# Fitting a helical minibinder to a rhodanese domain

A phenylalanine sits in a loop of the rhodanese domain-containing protein from Sphingomonas pokkalii, just ahead of a helix that begins with a leucine. Around it lies a site that mixes nonpolar side chains with charged ones. A 66-residue minibinder was modelled against this site and altered in successive trials, each made on the best design so far, called the template. All structures and binding effects described here were predicted by computation, and none was measured in an experiment.

Target sequence: MLTLHNVLRLASEYFRPRARPVEELSIEEARLRLEQQGALVFDCNLAEDYARRHLPGARHVGIDPPSRAQLPADRGAVLIFYCSARFCLSSHMAAREAVRLGYHRVCVMPDGIRSWAAAGFPLWRVEEAETADMAVS

Starting binder: MRRRYRRIWRIMMKRYHAKAREYNRIMRRKRRGKASDEELERAILLYIIMKIMELVAYRFWDKAKQ

Predicted structure:
């Protein structure tokens, strides 16, 4: 019997573009690659969101897929793209472009910065400096 | 070509992300057992719309790069 869930799954598969999949990492897998493999992390959120907080050391790509100049010279570098939360198209578009540009070890972190923050992993945040200033005055 | 295509692209992506935020909010409520039937119906619609927008975005980007 076809359920609504099954219909949606079938429609998704039928209408999905035939893009080659990139490796999807949990936030724990992404953390290990950052800490142990020298992975580079790229924030695909809007510039204002990136300016407020991002993963430590993240380079800003934004919602436009990256140019070659925004990526490392070494095409063997491990690249991790993320944005806000599940169903983030920007990171998938960025990863797809990186593969097109010849990068071999391209990943996405689909659960995004929301899940990273919820797990209590380190974040760069602008408001810490602002909060400290307000507390003194 | 560049400025017009980039503006259209950014509008599309911002609209997609707004729908994704609403979808994810409903799904968090569903996991807590708090989503109404109306919210769940809305989530199904959002999912379908987002999948269509993904197809359009992939094609649009490929065209803009040419």
């Amino acid at each position: 019997m076809l359920t609504l869930h099954n219909v949606l799954r079938l429609a998704s598969e039928y209408f999905r573009p035939r893009a080659r999949p990139v490796e999807e990492l949990s936030i724990e897998e992404a953390r290990l690659r950052l800490e142990q493999q020298g992975a580079l992390v790229f924030d695909c959120n809007l510039a204002e969101d990136y300016a407020r907080r991002h993963l430590p050391g993240a380079r800003h790509v934004g919602i436009d897929p990256p140019s070659r100049a925004q990526l490392p010279a070494d095409r063997g570098a491990v690249l991790i793209f993320y944005c806000s939360a599940r169903f983030c198209l920007s990171s998938h578009m960025a990863a797809r472009e990186a593969v097109r540009l010849g990068y071999h070890r391209v990943c996405v972190m689909p659960d995004g910065i929301r899940s990273w923050a919820a797990a209590g992993f380190p974040l760069w945040r602008v408001e810490e400096a602002e909060t400290a200033d307000m507390a003194v005055s | 070509m560049r400025r017009r295509y980039r503006r259209i692209w950014r509008i599309m992506m911002k609209r997609y992300h707004a729908k994704a935020r609403e979808y994810n909010r409903i799904m968090r409520r569903k996991r807590r057992g708090k989503a109404s039937d109306e919210e769940l119906e809305r989530a199904i619609l959002l999912y379908i719309i987002m999948k269509i927008m993904e197809l359009v975005a992939y094609r649009f980007w490929d065209k803009a790069k040419q």

The starting binder met the target with two helices. The first ran past target Ile63 and Asp64 toward the loop holding Phe87. The second stretched from target Leu4 and Leu8 to Met93, Arg96 and Glu97.

## 1. Arg15, Asn24 and Leu55

With isoleucine in place of Arg15, methionine in place of Asn24 and tyrosine in place of Leu55, the binder was predicted to bind more weakly. The starting design remained the template.

Binder Asn24 had hydrogen-bonded to the backbone of target Arg86. Methionine lay against Arg86 and Phe87 but could not supply that bond. Binder Leu55 had touched target Phe15, whereas tyrosine found no steady partner, and binder position 15 had none before or after. Either loss may have mattered, but the mutations were not tested separately.

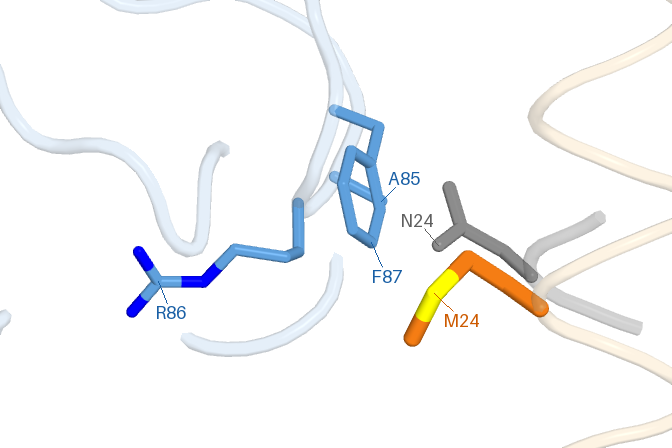
Methionine (orange) in place of binder Asn24 (gray), with target Ala85, Arg86 and Phe87 in blue. Throughout, dashed lines are the polar contacts of just the one model drawn; the text counts only contacts that most of the models share.

## 2. Ile48, Leu55 and Lys65

Methionine in place of both Ile48 and Leu55, with asparagine in place of Lys65, left predicted binding about the same, and the template was kept.

On the binder's second helix, Met48 reached target His5 as well as Leu8, and Met55 reached target Ala11 and Ser12 as well as Phe15. Asn65 gave up the lysine's salt bridge to target Glu97 but escaped the like charge of target Arg100. Binder Trp61 also lost its hydrogen bond to Glu97. Gains and losses may have cancelled.

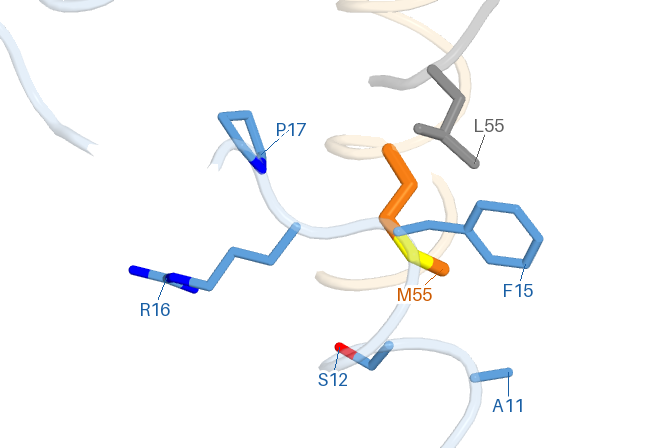
Methionine in place of binder Leu55, with target Ala11, Ser12, Phe15, Arg16 and Pro17.

## 3. Glu54, Tyr58 and Lys65

Aspartate in place of Glu54, arginine in place of Tyr58 and isoleucine in place of Lys65 were together computed to be favorable. All three entered the template.

Binder Asp54 kept the contact with target Leu89. Arg58 stayed against target Met93 and Arg96, despite sharing the latter's charge, and dropped the tyrosine's contacts with Pro17 and Leu89. Ile65 gave up the salt bridge to target Glu97 and rested against Arg100, replacing a close approach of positive charges. Elsewhere, binder Arg6 gained a salt bridge to target Asp64, and binder Tyr16 a hydrogen bond to the Phe87 backbone. These bonds or the relief near Arg100 could have helped, though no single mutation can be credited.

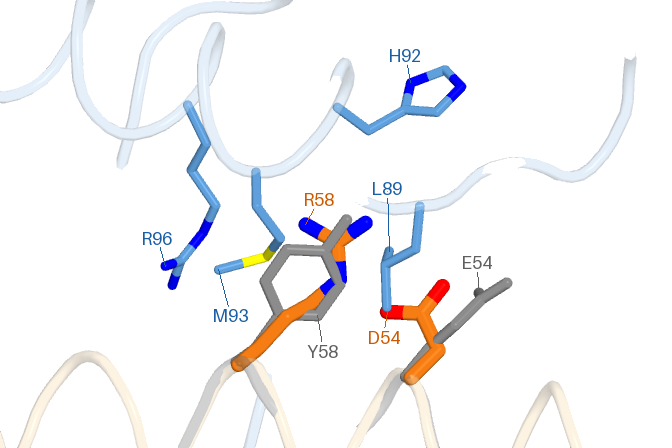
Arginine in place of binder Tyr58 and aspartate in place of Glu54, with target Leu89, His92, Met93 and Arg96 and the old binder laid onto the new pose.

## 4. Arg28

Aspartate in place of Arg28 was computed to be strongly unfavorable and was not carried forward.

On the binder's first helix, Arg28 had sat near the like charge of target Arg114, and aspartate turned that encounter into a salt bridge. Other contacts changed too: binder Arg21 paired with target Asp49 and binder His17 bonded to Ser90, while binder Arg6 and Trp9 lost contact with target Asp64. The losses at Asp64 may have contributed, but the local chemistry did not explain so large a decline.

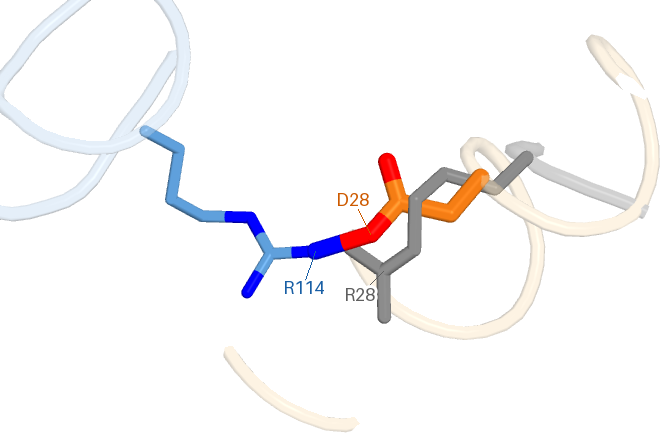
Aspartate in place of binder Arg28, with target Arg114.

## 5. Tyr16

The variant with methionine in place of Tyr16 was predicted to bind far more weakly, so the tyrosine stayed.

From the first helix, Tyr16 had leaned on target Leu89 and hydrogen-bonded to the backbone of Phe87. With methionine, the binder could not be placed on the target with confidence. Methionine is nonpolar and flexible, which suggests that the rigid ring, its hydroxyl or both were needed beside this loop.

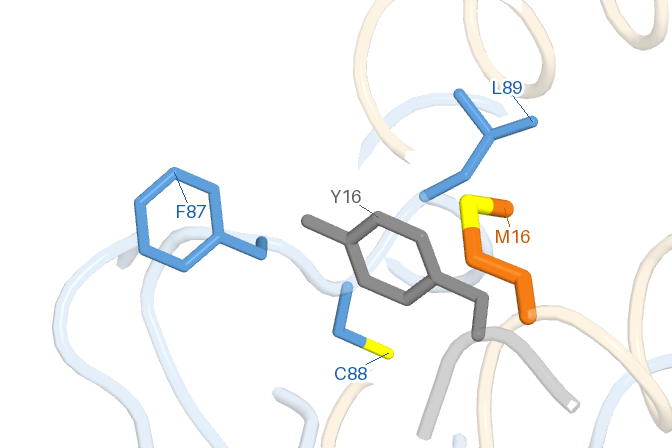
Methionine in place of binder Tyr16, with target Phe87, Cys88 and Leu89.

## 6. His17

Asparagine in place of His17 gave much weaker predicted binding and was discarded.

Binder His17 had fitted against target Cys88 and Ser90 while hydrogen-bonding to the backbone of Leu89 and Ser90. Asparagine only grazed these residues and Ile63. Although it can form hydrogen bonds too, its smaller side chain probably lacked the reach and surface of the histidine ring.

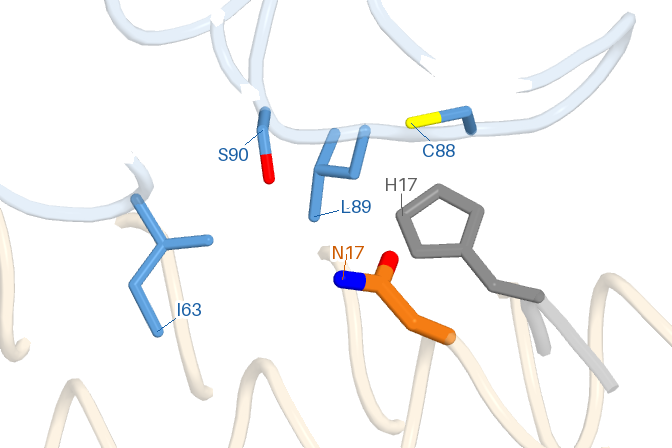
Asparagine in place of binder His17, with target Ile63, Cys88, Leu89 and Ser90.

## 7. Tyr47

With leucine in place of Tyr47, the binder was predicted to bind more tightly, and this design became the template.

In the previous template, this second-helix tyrosine had only brushed target Phe87. Leucine nestled among target Ala11, Ser12, Phe15 and Phe87, and the binder shifted on the target. Binder Ala20 now met Phe87 and Met13 met target Met93, although Trp9 lost its hydrogen bond to the target's Ile63 backbone. A compact, branched side chain seems to have suited this largely nonpolar spot better than a long ring with a polar tip.

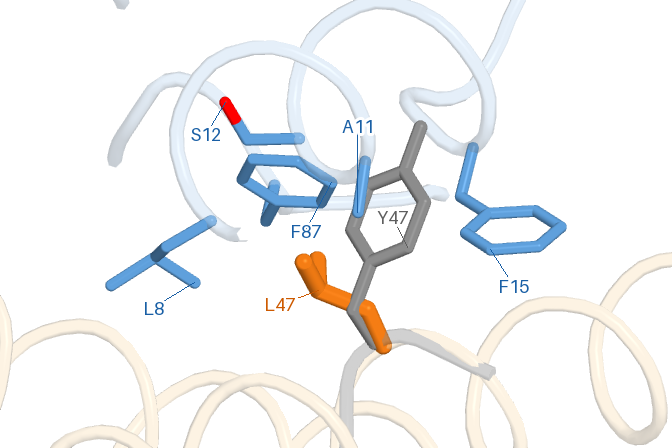
Leucine in place of binder Tyr47, with target Leu8, Ala11, Ser12, Phe15 and Phe87 and the old binder laid onto the new pose.

## 8. Met27

Serine in place of Met27 was computed to be highly unfavorable, leaving the template unchanged.

Binder Met27 had reached from the first helix to target Leu8, whereas the short, polar serine made no lasting contact. Some hydrogen bonds appeared elsewhere, but binder Arg6 lost its salt bridge to target Asp64, and Trp9 drew away from target Asp64 and Pro65. The simplest inference is that nonpolar cover for Leu8 mattered.

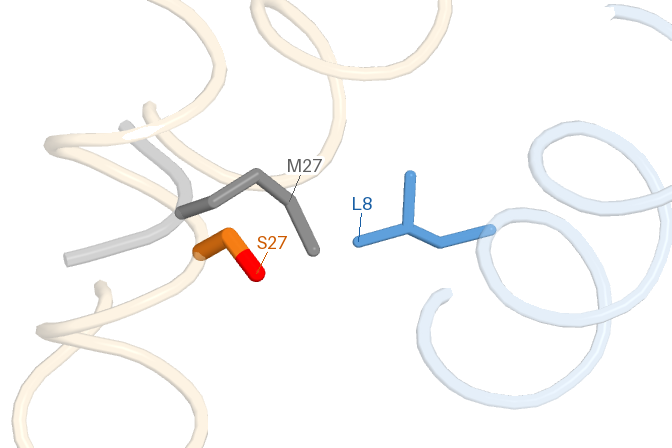
Serine in place of binder Met27, with target Leu8.

## 9. Met13

Putting asparagine in place of Met13 produced a binder predicted to bind far more weakly. Methionine was retained.

Binder Met13 had lain among target Ile63, Leu89, Ser90 and Met93, spanning a loop and a helix. The variant had no reliable bound arrangement. Burying an amide costs it its hydrogen bonds to water, and this mostly nonpolar patch probably offered little in return.

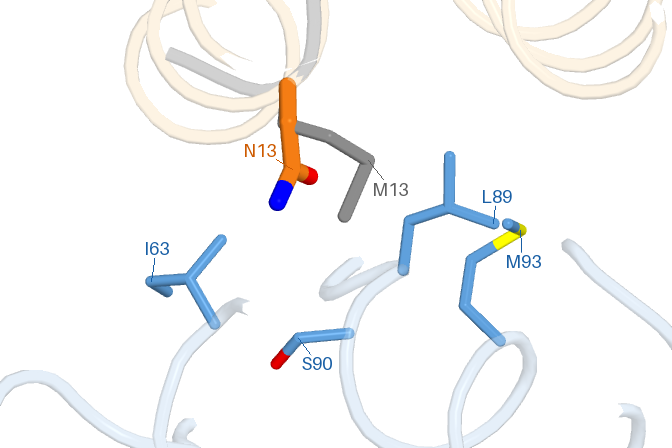
Asparagine in place of binder Met13, laid onto the earlier design's pose, with target Ile63, Leu89, Ser90 and Met93.

## 10. Trp61

Leucine in place of Trp61 was computed to be very unfavorable and was dropped.

Near the end of the binder's second helix, Trp61 had covered target Pro65, Met93 and Glu97 and hydrogen-bonded to the glutamate. The leucine variant could not be positioned with any certainty. Leucine lacks both the broad ring and its NH donor, so hydrophobic character alone was apparently not enough.

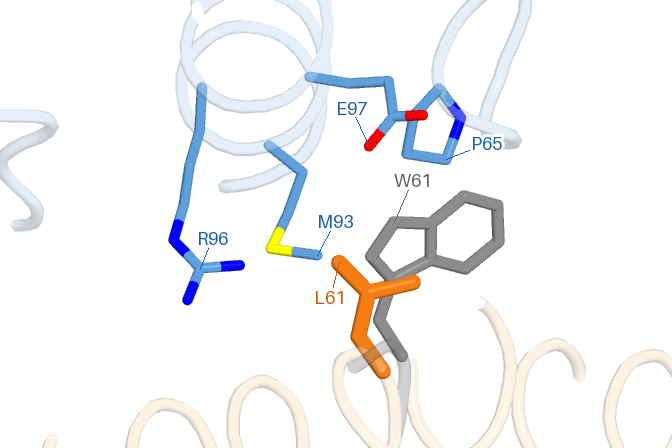
Leucine in place of binder Trp61, laid onto the earlier design's pose, with target Pro65, Met93, Arg96 and Glu97.

## 11. Ala20, Lys51 and Asp62

This trial combined glycine in place of Ala20, leucine in place of Lys51 and glutamate in place of Asp62. The variant was predicted to bind much more weakly, and none of the mutations was kept.

Binder Ala20 had touched target Phe87, Lys51 had lain against target Phe15, and Asp62 had formed a salt bridge with target Arg96. No trustworthy complex emerged for the variant. Glycine can loosen a helix, and the other mutations changed side-chain shape or reach, but the cause could not be isolated.

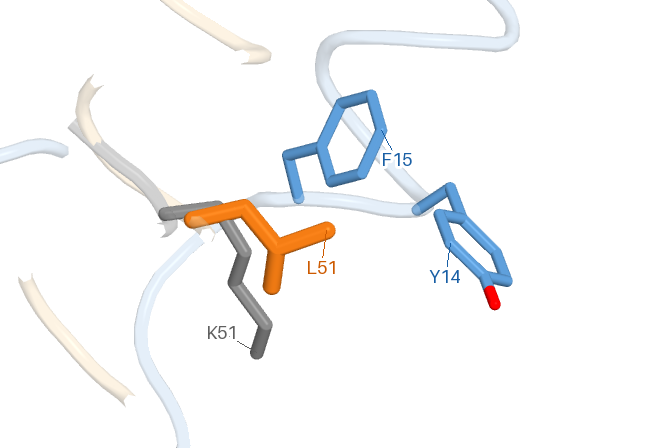
Leucine in place of binder Lys51, laid onto the earlier design's pose, with target Tyr14 and Phe15.

## 12. Tyr23

Phenylalanine in place of Tyr23 was computed to be favorable and joined the template.

Both rings rested against target Phe87 from the first helix, and they differ only by a hydroxyl. Removing it may have spared a polar group from nonpolar surroundings. Farther away, binder Trp9 regained its hydrogen bond to the target's Ile63 backbone, while Met13 lost touch with target Met93, so the benefit need not have been wholly local.

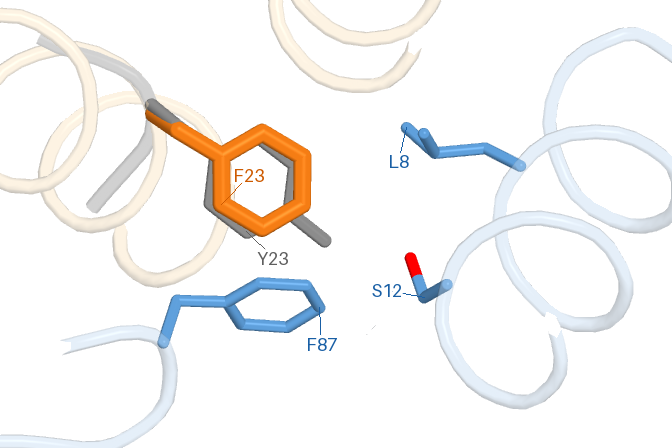
Phenylalanine in place of binder Tyr23, with target Leu8, Ser12 and Phe87.

## 13. Arg6

Tyrosine in place of Arg6 was computed to be roughly neutral, and the template kept its arginine.

Early in the first helix, Arg6 had formed a salt bridge with target Asp64. Tyrosine stayed against the same residue and offered a hydrogen bond instead. One polar interaction apparently stood in for the other, suggesting that a positive charge was not essential here.

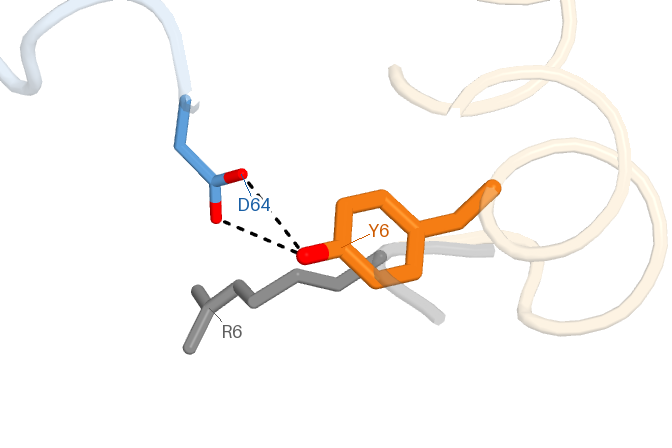
Tyrosine in place of binder Arg6, with target Asp64.

## 14. Arg28

Aspartate in place of Arg28, now on a template carrying Leu47 and Phe23, made little difference to predicted binding and was not adopted.

As in trial 4, a salt bridge replaced the like-charge encounter with target Arg114. This time the contacts with target Asp64 survived, which may account for the milder outcome, and binder Ile48 gained contact with target Phe15. The effect of the mutation depended on its template, and on neither did the attractive charge pair bring a predicted gain.

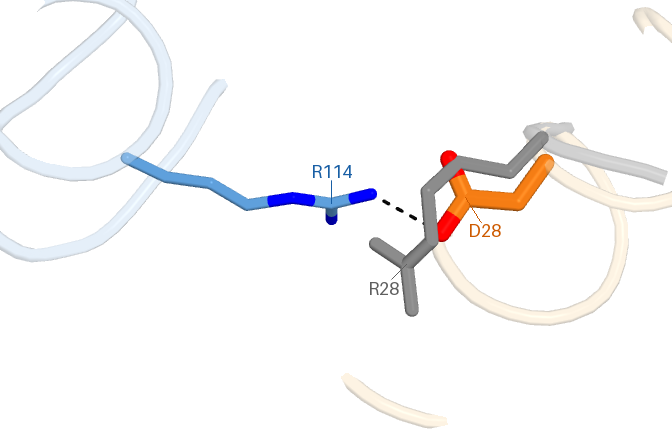
Aspartate in place of binder Arg28, with target Arg114.

## 15. Phe23, Lys30 and Leu47

Glutamate in place of Phe23, methionine in place of Lys30 and lysine in place of Leu47 were jointly computed to be strongly unfavorable. The template stood.

Binder Phe23 and Leu47 had both contacted target Phe87, with Leu47 also meeting Ala11, Ser12 and Phe15. Binder Lys30 had lain along target His5 and Leu8. The variant found no convincing placement. Introducing charges beside Phe87 is a plausible cause, although the mutation at position 30 may have shared the responsibility.

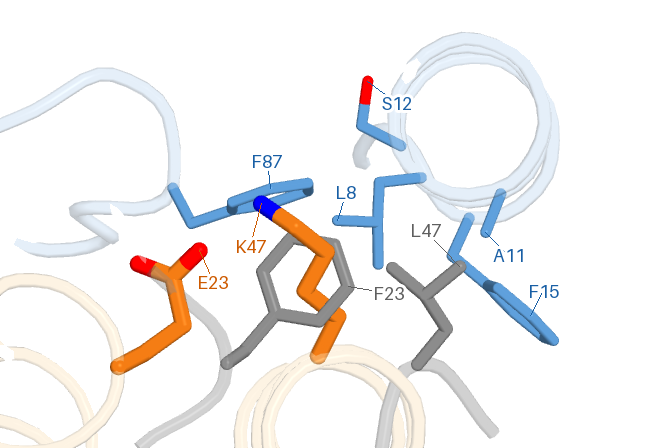
Lysine in place of binder Leu47 and glutamate in place of Phe23, with target Leu8, Ala11, Ser12, Phe15 and Phe87.

## 16. His17

With lysine in place of His17, the binder was predicted to bind far more weakly, so histidine remained.

Lysine touched target Leu46, abandoning the histidine's contacts with Cys88 and Ser90 and its hydrogen bond to the Leu89 backbone. Binder Arg6 and Arg10 also lost their close packing against target Asp64. Since both a smaller amide and a longer amine fared badly, the site probably favored the particular shape and bonding geometry of histidine.

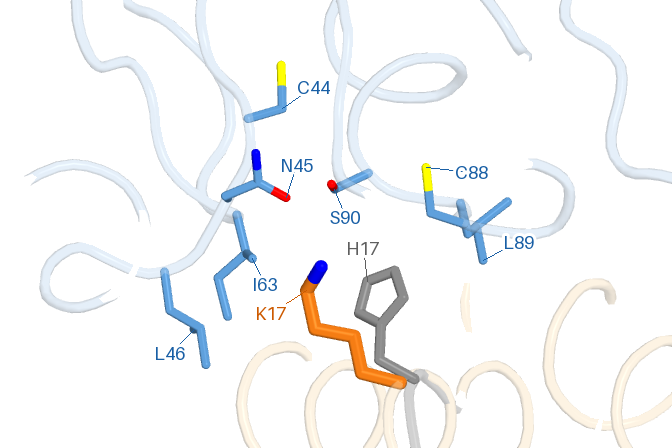
Lysine in place of binder His17, with target residues including Leu46, Ile63, Cys88, Leu89 and Ser90.

## 17. Phe23

Arginine in place of Phe23 was computed to be highly unfavorable and was not kept.

The binder's ring had rested on target Phe87, and with arginine the model settled on no dependable complex. Phenylalanine had outperformed tyrosine here, and both variants carrying a charge at this position did poorly, though only arginine was tested alone. The pattern suggests a preference for an uncharged, nonpolar partner beside Phe87.

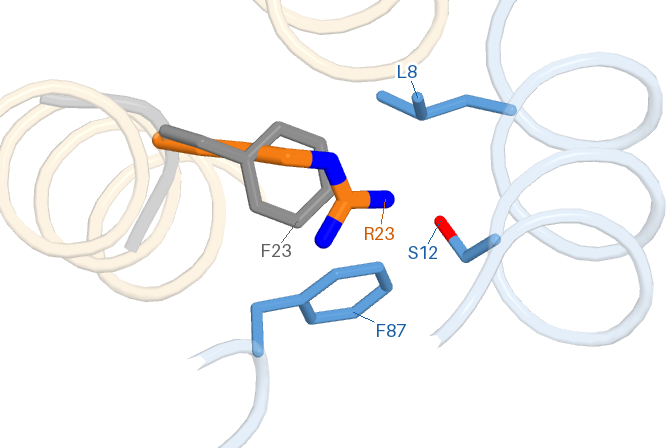
Arginine in place of binder Phe23, laid onto the earlier design's pose, with target Leu8, Ser12 and Phe87.

## The resulting design

The best design came from trial 12 and was predicted to bind far more tightly than the starting binder, with a confidently modelled interface. It carried Asp54, Arg58 and Ile65 from trial 3, Leu47 from trial 7 and Phe23 from trial 12.

Final binder: MRRRYRRIWRIMMKRYHAKAREFNRIMRRKRRGKASDEELERAILLLIIMKIMDLVARRFWDKAIQ

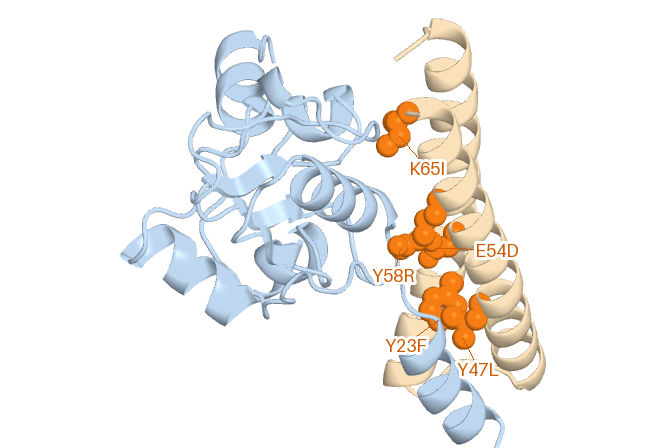
The whole final complex, with the target in pale blue, the binder in pale orange and side chains that differ from the start as orange spheres.

## What this target wants from a binder

The predictions favored well-fitted nonpolar side chains around target Phe87 and the nearby helix bearing Leu8 and Phe15. On the binder, these were phenylalanine at 23, leucine at 47 and methionine at 27. They also favored binder Met13 between target Ile63 and Leu89.

Where the target offered hydrogen-bond partners beside nonpolar surface, the predictions favored rings that could use both: binder Tyr16 and His17 along the target backbone from Phe87 to Ser90, and Trp61 against target Pro65, Met93 and Glu97. Binder Asp54, Arg58 and Ile65 were supported only as a set, and position 6 accepted either arginine or tyrosine opposite target Asp64.

The modelled results argued against a charge at binder position 23, small polar residues at 13 or 27, and non-aromatic replacements at 16, 17 or 61. A new salt bridge to target Arg114 brought no predicted benefit, whereas the single mutations that helped both placed a more nonpolar side chain beside Phe87.